User: The target is a BPTI/Kunitz inhibitor domain-containing protein from Lucilia cuprina, possibly just one domain of it: MKVIHIISLIVVLFATYSSGQRCLGGPVTSVCAGDPNIGQTGANCVARILWFYNTAIRQCRRMLYLGCGGNDNRWCSYIDCKLGCRRGRL

The starting nanobody, numbered sequentially along its chain, is: QVQLQESGGGLVMTGGSLRLSCAVSGRTSYNFVIAWFRQAPGKEREFVSGMILYLGLTYSADSVKDRFTISRDKTKNTVYLQMNSLKPEDTAVYYCAAGYFDLDNSPYSEGGYNYWGQGTQVTVSS

A model of the two together, with the target as the first chain:
């Protein structure tokens, strides 16, 4: 098997691994900016605890996301938020 | 982005009343907690009263909960602190603060608040 085929397989695996967060209520792509927004209630809106990045203190914090709406400053886990928002280190 | 401006402080006699105002300018957030803190000379700043805006839920320090009432005028984007039955020990600089409600920080702690006003002096004379 040639090295280029191995690299292609690794790229495919990485692409599938690095896609958006896989949780109920998670956005397609999370961001480290903007005011957190807990969204709204409604039919088929399932409330759950998600994380947001607090830009003023440069920390990931929990919120009760109401299941619908909101913005992209919401993260499925603490680890995802911490790794995704590492820009504040130093 | 968010600015807080206190007003309504002044000199009042024991037993009197004052109403403090906190005007919030800039971007409104569903998740804001607006709170009043105070600092007497030589003391640490302490929590007085707060409101979680999207719930309309209010909470106050035990020392003031039967005398002070926090309220909001949504149309003016202003939070009020009504202070009744004032005592000399209520003399302090009163600060309005705003932060995002979260599940990891105590709403009674100043560390949960990102934005602060400059303060307004309240003096209660005997």
């Amino acid at each position: 098997m040639k090295v280029i085929h191995i690299i292609s397989l690794i790229v495919v695996l990485f692409a599938t691994y690095s896609s958006g967060q896989r949780c109920l209520g998670g956005p397609v792509t999370s961001v480290c900016a903007g005011d957190p927004n807990i969204g709204q209630t409604g039919a088929n809106c399932v409330a759950r605890i998600l994380w947001f990045y607090n830009t003023a203190i440069r920390q990931c914090r929990r919120m009760l996301y109401l299941g619908c709406g909101g913005n992209d400053n919401r993260w499925c886990s603490y680890i995802d938020c911490k790794l995704g928002c590492r820009r504040g280190r130093l | 982005q968010v600015q807080l401006q206190e007003s309504g402080g002044g000199l009042v006699m024991t037993g009197g009343s004052l109403r403090l105002s906190c005007a919030v300018s800039g971007r409104t957030s569903y998740n804001f907690v607006i709170a009043w803190f105070r600092q007497a000379p030589g003391k640490e700043r302490e929590f007085v009263s707060g409101m979680i805006l999207y719930l309309g839920l209010t909470y106050s320090a035990d020392s003031v909960k039967d005398r002070f009432t926090i309220s909001r005028d949504k149309t003016k984007n202003t939070v009020y602190l009504q202070m009744n039955s004032l005592k000399p020990e209520d003399t302090a600089v009163y600060y309005c603060a705003a932060g995002y409600f979260d599940l990891d920080n105590s709403p009674y702690s100043e560390g949960g608040y990102n934005y602060w006003g400059q303060g307004t002096q309240v003096t209660v004379s005997s």

Advisor: Every structure and binding outcome here comes from computation, not experiment.

User: What do F101W, N105S and N114Y do in the nanobody's CDR3?

Advisor: Predicted affinity rises sharply, making this the working design. S105 hydrogen-bonds to target R61, which N105 only grazed. Y114 keeps the hydrogen bond to target N54 and the contact with A56, and its ring also reaches I57. Position 101 still just brushes target F52. The added contacts plausibly help, but no mutation can be credited alone.

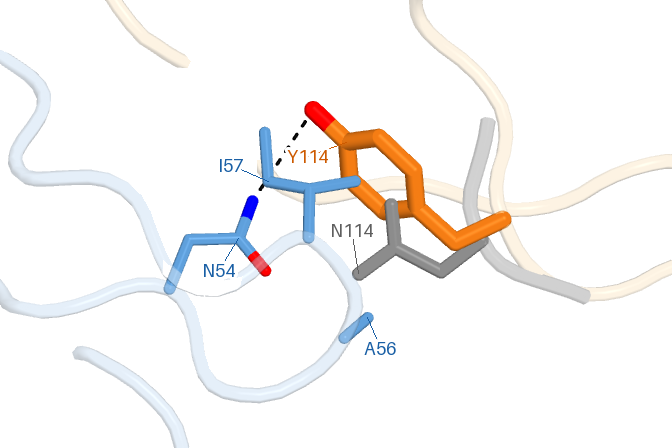
N114Y beside target N54, A56 and I57, with the old side chain gray, the new one orange and target residues blue. Only one of the repeated predictions is pictured each time, with dashes for its possible hydrogen bonds; only those that persist from model to model count as bonds in the text.

User: Next, R27K in CDR1 with D102N in CDR3?

Advisor: The variant ranks far lower and has no reliable bound structure. R27 formed a salt bridge with target D35, while D102 formed one with target R61 and lay against F52. Lysine keeps the charge in a different shape, but asparagine removes it, so weaker charge pairing is a likely cause.

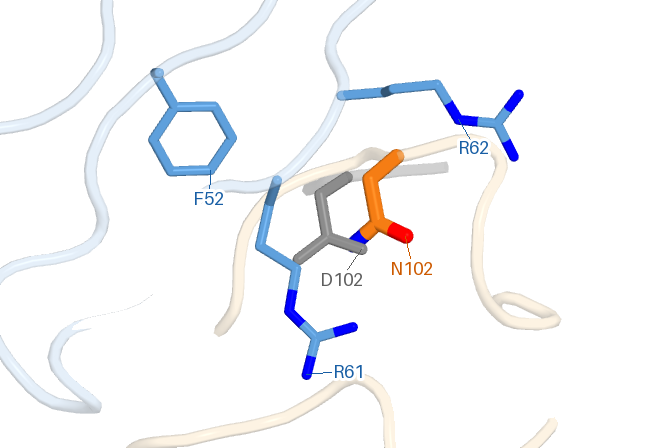
D102N with target F52, R61 and R62.

User: How about N31W in CDR1 and Y54M in CDR2?

Advisor: Computed binding is about unchanged, so the working design stays. W31 lies across target P36, N37 and I38, and its hydrogen bond goes to the backbone of P36 instead of I38. Binder S29 gains a hydrogen bond to target D35, but M54 loses the tyrosine's contact with I38. Gains and losses may cancel.

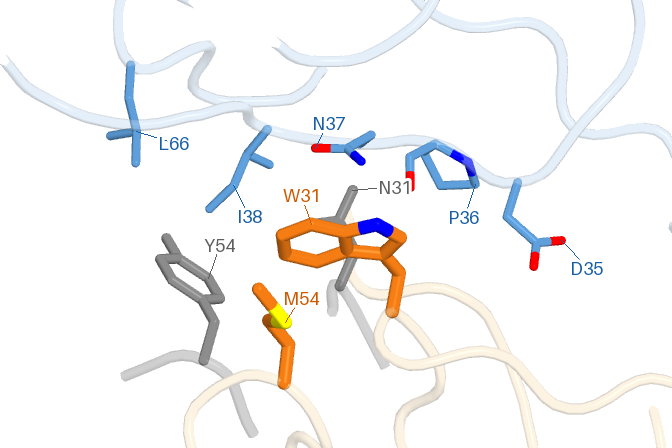
N31W and Y54M with target D35, P36, N37, I38 and L66.

User: And Y30W with D104T?

Advisor: By the model, binding becomes much less likely, and the complex cannot be placed with confidence. In CDR1, Y30 rested on target I38. In CDR3, D104 made a salt bridge with target R62 and a hydrogen bond to its backbone. Threonine cannot supply that charge, though the bulkier W30 may also matter.

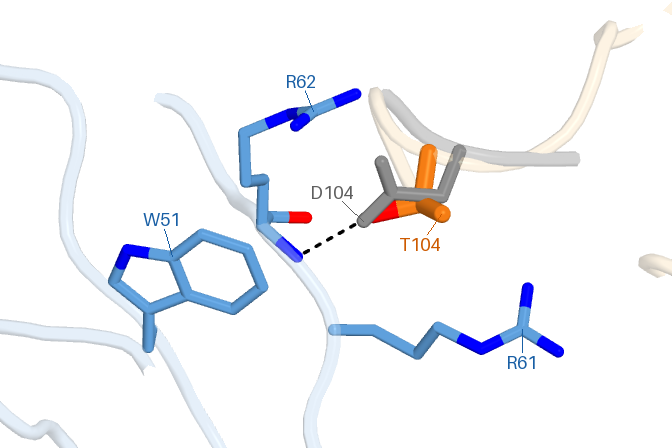
D104T with target W51, R61 and R62.

User: What if the step is D104N, S105I and Y114A?

Advisor: Computed binding drops steeply, leaving no trustworthy structure. Asparagine is close to aspartate in size but cannot form the salt bridge with target R62. Isoleucine lacks serine's hydroxyl for target R61, and alanine lacks the ring that reached target N54 and I57. Any of these losses could contribute.

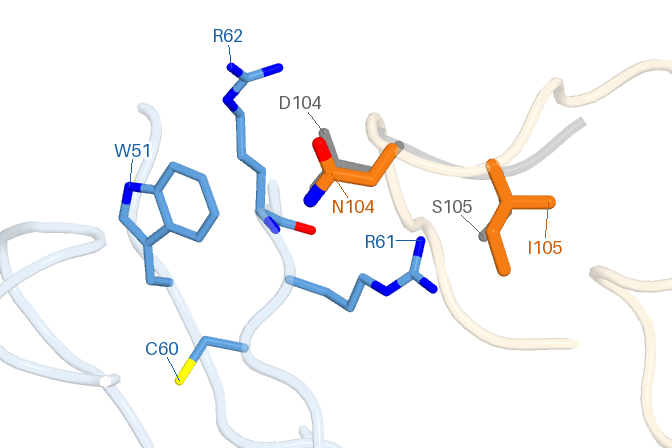
D104N and S105I with target W51, C60, R61 and R62.

User: What happens with Y100W, D102V and Y115I, all in CDR3?

Advisor: This ranks far lower, with no dependable placement. Y100 hydrogen-bonded to target D35 and nestled against P36, F52 and N54, a fit that a larger ring without the hydroxyl may not reproduce. Valine removes the charge facing target R61. Y115 only skimmed target A56, making it a less obvious cause.

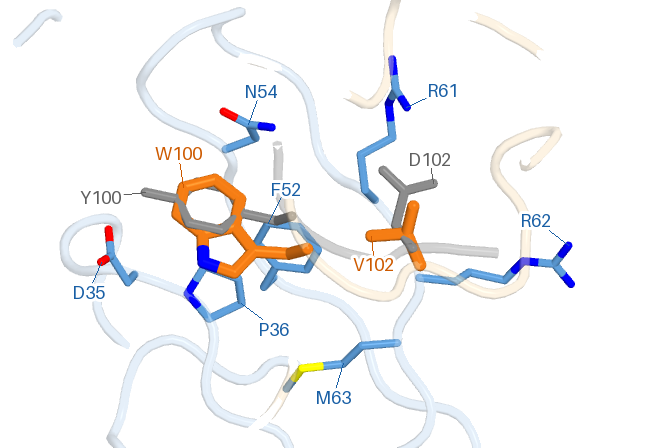
Y100W and D102V with target D35, P36, F52, N54, R61, R62 and M63.

User: Now W101P, Y114R and Y115H?

Advisor: Predicted affinity falls. P101 meets target I38, but R114 loses the hold on target N54 and I57, and H115 makes no lasting contact. Elsewhere, binder D104 gains a backbone hydrogen bond to target R61, while R27 and S29 lose their grip on target D35 and L103 loses a hydrogen bond to target R62. Proline may reshape the loop, spreading the effects.

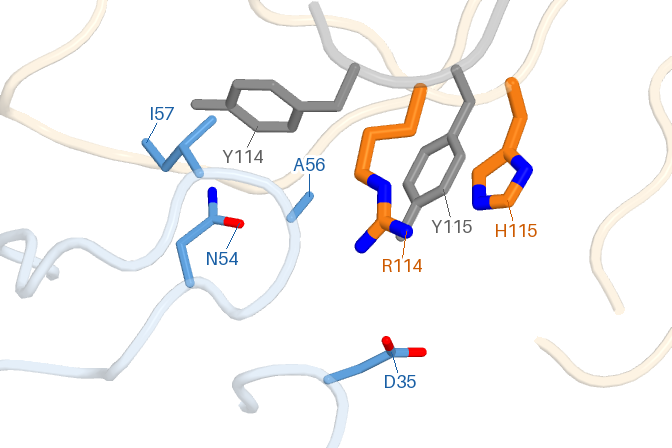
Y114R and Y115H with target D35, N54, A56 and I57.

User: What about Y100H, L103G and S105W?

Advisor: The design ranks much lower, and its binding mode is unresolved. L103 sat against target I49, R62 and M63 and paired backbone to backbone with R62. Glycine removes that hydrophobic side chain and loosens the loop. Histidine may fall short of target D35, and tryptophan replaces the small hydroxyl partner of target R61.

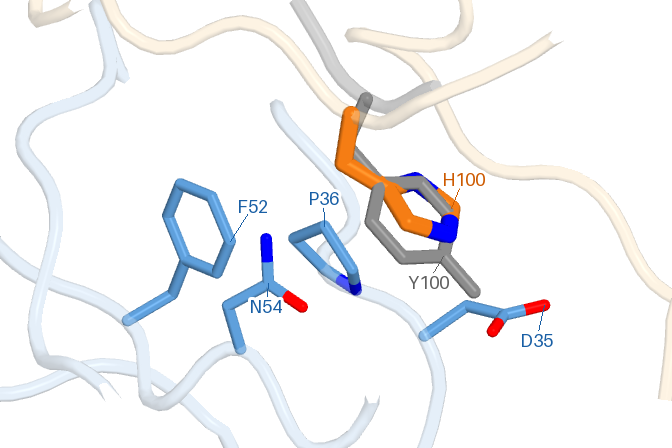
Y100H, laid onto the earlier design's pose, with target D35, P36, F52 and N54.

User: And S29M, D102Y and Y115F together?

Advisor: Computed binding goes down heavily, with no credible complex to inspect. Methionine adds a long, oily side chain where S29 touched target D35, and position 115 had little contact to lose. Tyrosine cannot replace D102's salt bridge to target R61, again suggesting that this charge matters, though it never changes alone.

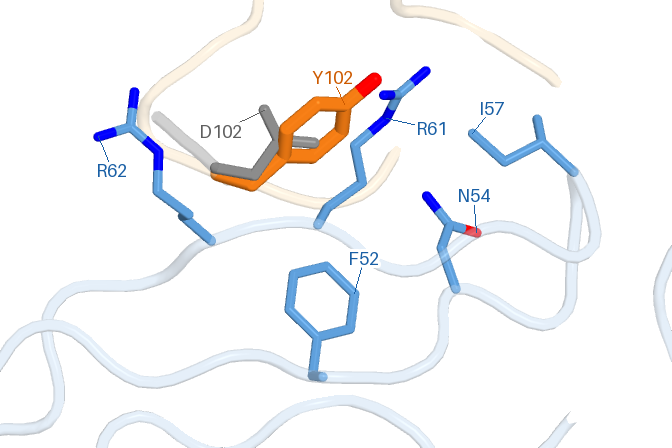
D102Y with target F52, N54, I57, R61 and R62.

User: How do L103V and D104S fare?

Advisor: They leave the design far less likely to bind, by the model, and its placement uncertain. Both positions gripped the target strand at R62. Valine is shorter than leucine and may not reach target I49 and M63, while serine gives up the salt bridge.

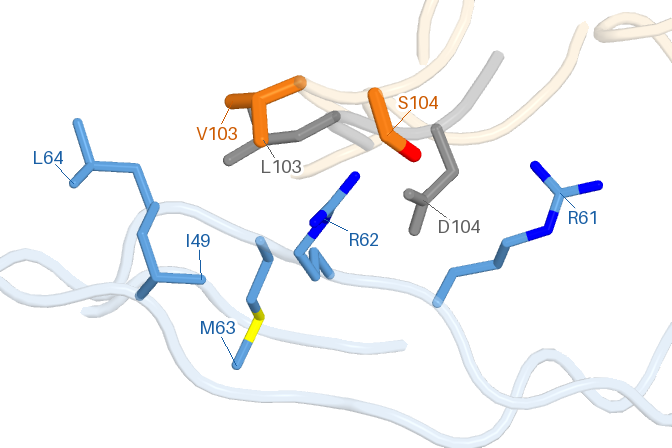
L103V and D104S with target I49, R61, R62, M63 and L64.

User: What comes of Y54W and Y100K in the binder?

Advisor: Predicted affinity plunges, and no convincing bound structure emerges. Tryptophan enlarges the ring that touched target I38. Lysine could in principle pair with target D35, but it lacks Y100's flat surface against P36 and F52, so complementary charge may not be enough there.

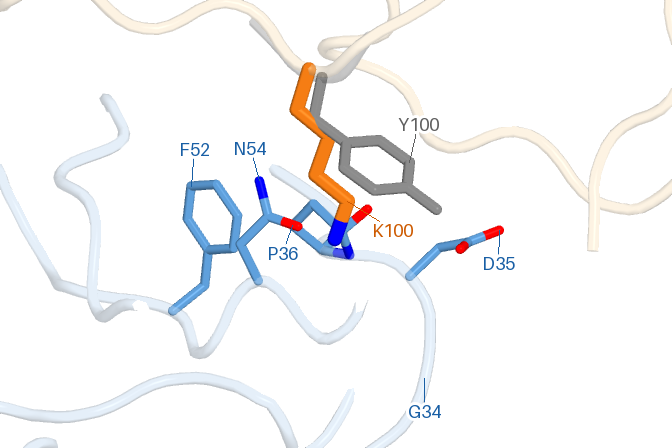
Y100K, laid onto the earlier design's pose, with target G34, D35, P36, F52 and N54.

User: Next are R27T, Y54F and L103I. What changes?

Advisor: The variant ranks far lower. T27 loses the salt bridge to target D35, F54 comes away from target I38, and binder N31 loses its hydrogen bond to that residue's backbone. I103 keeps leucine's neighbors and the backbone pairing with target R62, but drops a further hydrogen bond to it. The weakened hold on the target's D35 to I38 loop may matter most.

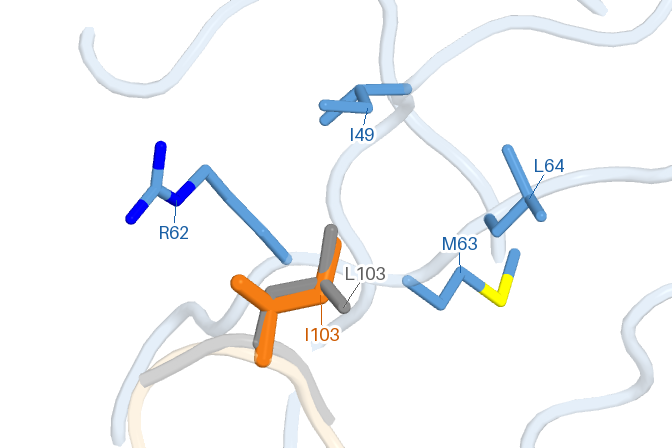
L103I with target I49, R62, M63 and L64.

User: What about R27K with S105N?

Advisor: Computed binding goes down. K27 does not hold target D35 despite its charge, and N105 loses the hydrogen bond to target R61. The nanobody shifts: Y115 picks up target D35, while S29, N31 and Y100 lose contacts with target D35, I38 and F52, respectively. Arginine's longer reach and broad charged tip may suit position 27 better.

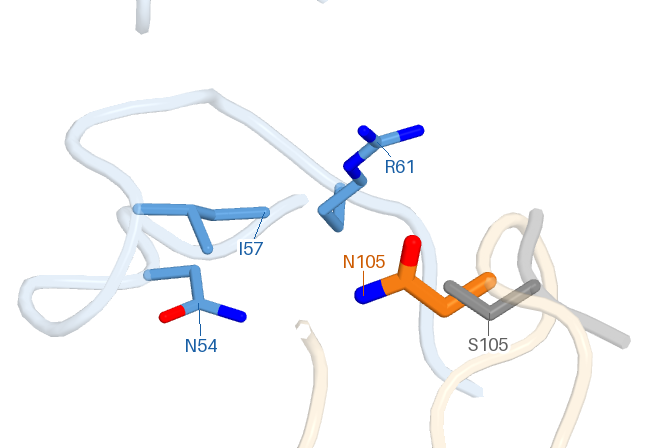
S105N with target N54, I57 and R61.

User: And Y100S with Y114M?

Advisor: By the model, this is much less likely to bind, and its position on the target is unclear. Serine keeps a hydroxyl but is probably too short to bridge target D35 and F52 as Y100 did. Methionine stays hydrophobic but gives up Y114's hydroxyl near target N54.

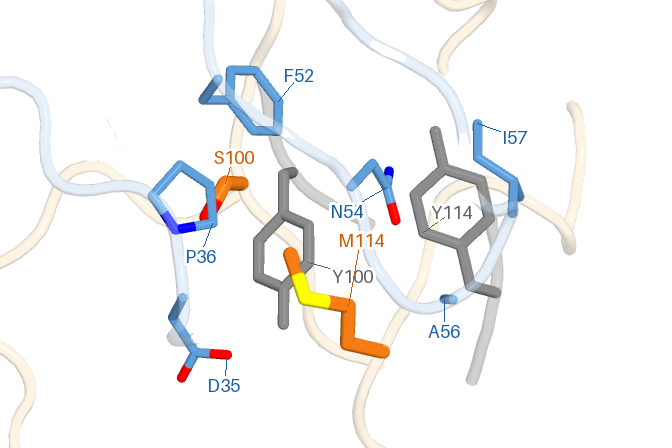
Y100S and Y114M with target D35, P36, F52, N54, A56 and I57.

User: What do Y100F and S105R do?

Advisor: Predicted affinity falls. F100 still touches target D35 and P36, but loses the hydrogen bond to D35 and the contacts with F52 and N54. R105 puts a positive charge beside target R61, where serine had a hydrogen bond. Both the missing hydroxyl and the repulsion plausibly hurt.

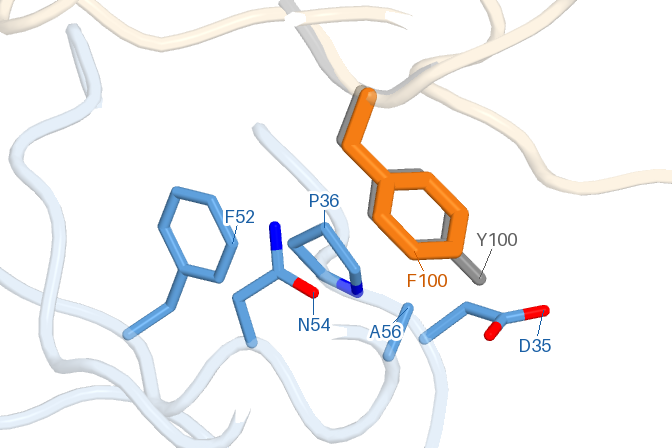
Y100F with target D35, P36, F52, N54 and A56.

User: How does CDR1 respond to Y30N and N31S?

Advisor: The pair ranks higher and becomes the working design. Where Y30 leaned on target I38, N30 hydrogen-bonds to target N37 and the backbone of I38 and G39. S31 keeps the bond to I38's backbone and adds one to P36's. Binder S29 also bonds to that P36 backbone, and Y54 reaches target L66. Small polar side chains seem to suit this loop's exposed backbone.

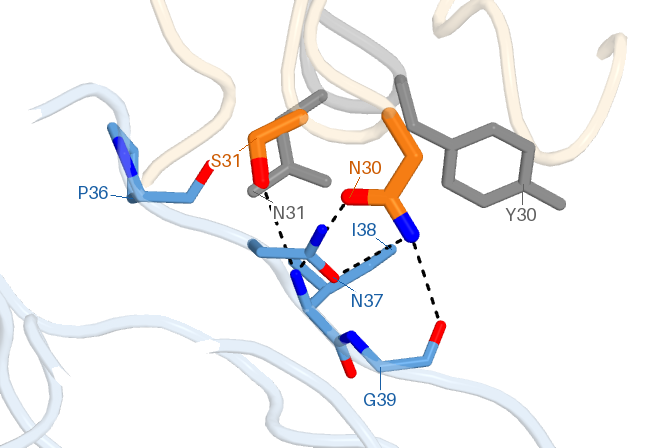
N31S and Y30N with target P36, N37, I38 and G39.

User: From there, N30Y and S105N?

Advisor: Computed binding goes down. Y30 touches target N37 but makes none of asparagine's hydrogen bonds. N105 keeps the bond to target R61 this time, and binder L103 gains contact with target L64. The contacts therefore point toward position 30, although S105N could share the cost.

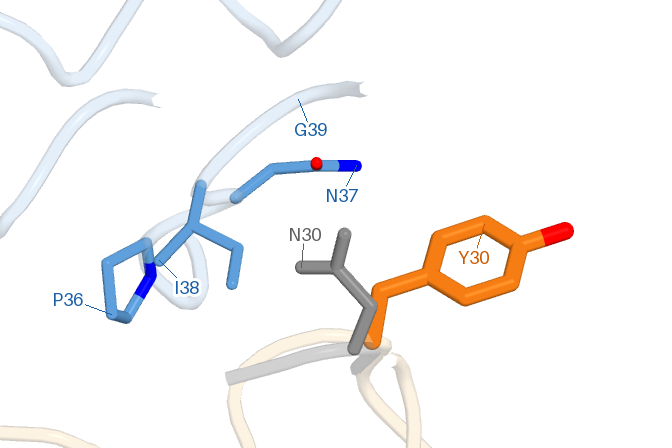
N30Y with target P36, N37, I38 and G39.

User: What follows from F32N, Y54L and Y114S?

Advisor: Predicted affinity falls a long way. L54 keeps target I38 but loses Q40 and L66. S114 only grazes target A56, losing N54 and I57. F32 hardly met the target, yet binder R27 and N30 both lose contacts, so its ring may have supported CDR1's shape.

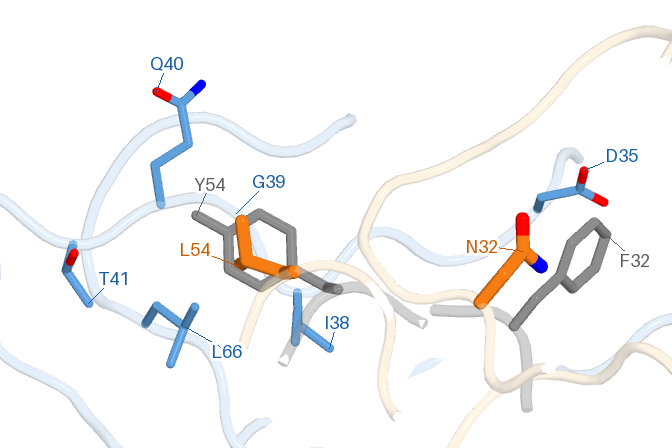
Y54L and F32N with target D35, I38, G39, Q40, T41 and L66.

User: And V33L with Y114L?

Advisor: This ranks higher and is carried forward. Position 33 in CDR1 makes no stable target contact before or after. L114 keeps target A56 but loses N54 and I57, and binder D104 loses contact with target R61. These contacts do not explain the gain, though they suggest the hydrogen bond to target N54 is dispensable.

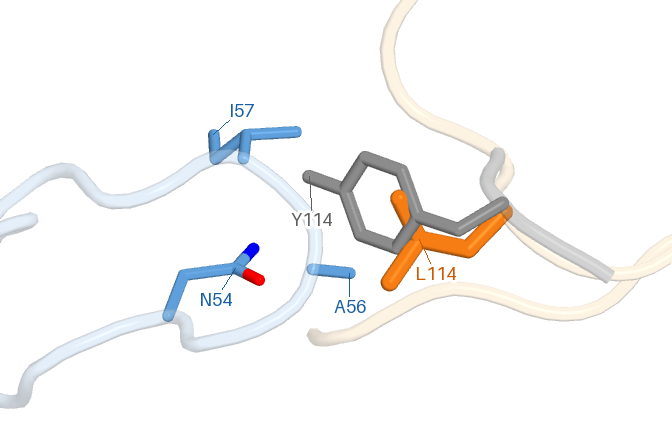
Y114L with target N54, A56 and I57.

User: Which design comes out best, and what does this target want?

Advisor: The best carries Y30N, N31S, V33L, F101W, N105S and N114L: QVQLQESGGGLVMTGGSLRLSCAVSGRTSNSFLIAWFRQAPGKEREFVSGMILYLGLTYSADSVKDRFTISRDKTKNTVYLQMNSLKPEDTAVYYCAAGYWDLDSSPYSEGGYLYWGQGTQVTVSS

It ranks far higher than the start, with a moderately confident predicted interface.

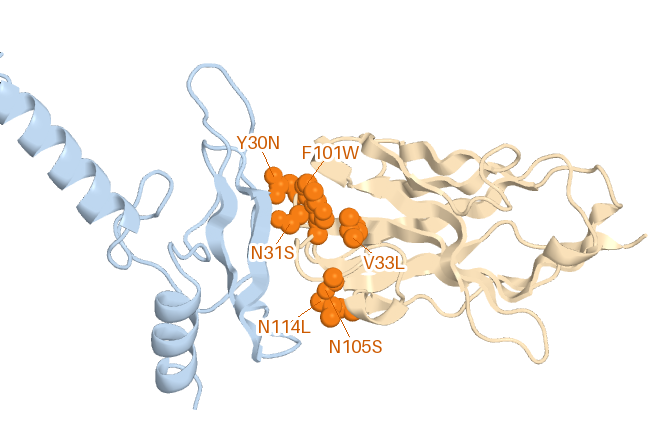
The final complex, target pale blue and binder pale orange, with side chains that differ from the start as orange spheres.

Mutations always came in groups, so preferences at single positions are inferences. Along the target's R61 to M63 strand, the predictions favor acidic D102 and D104 facing R61 and R62. Between them, L103 pairs with the backbone and covers target I49 and M63, while small, polar S105 bonds to target R61.

On the target's D35 to G39 loop, they favor R27 for the salt bridge and small hydrogen-bonding residues at binder positions 29 to 31. Y100 links that loop to target F52, apparently needing both ring and hydroxyl. Binder Y54 and W101 cover target I38 and its neighbors, and leucine or tyrosine at 114 rests on target A56.

The predictions argue against neutralizing either aspartate, replacing R27 or Y100, shrinking L103, or placing a positive charge beside target R61.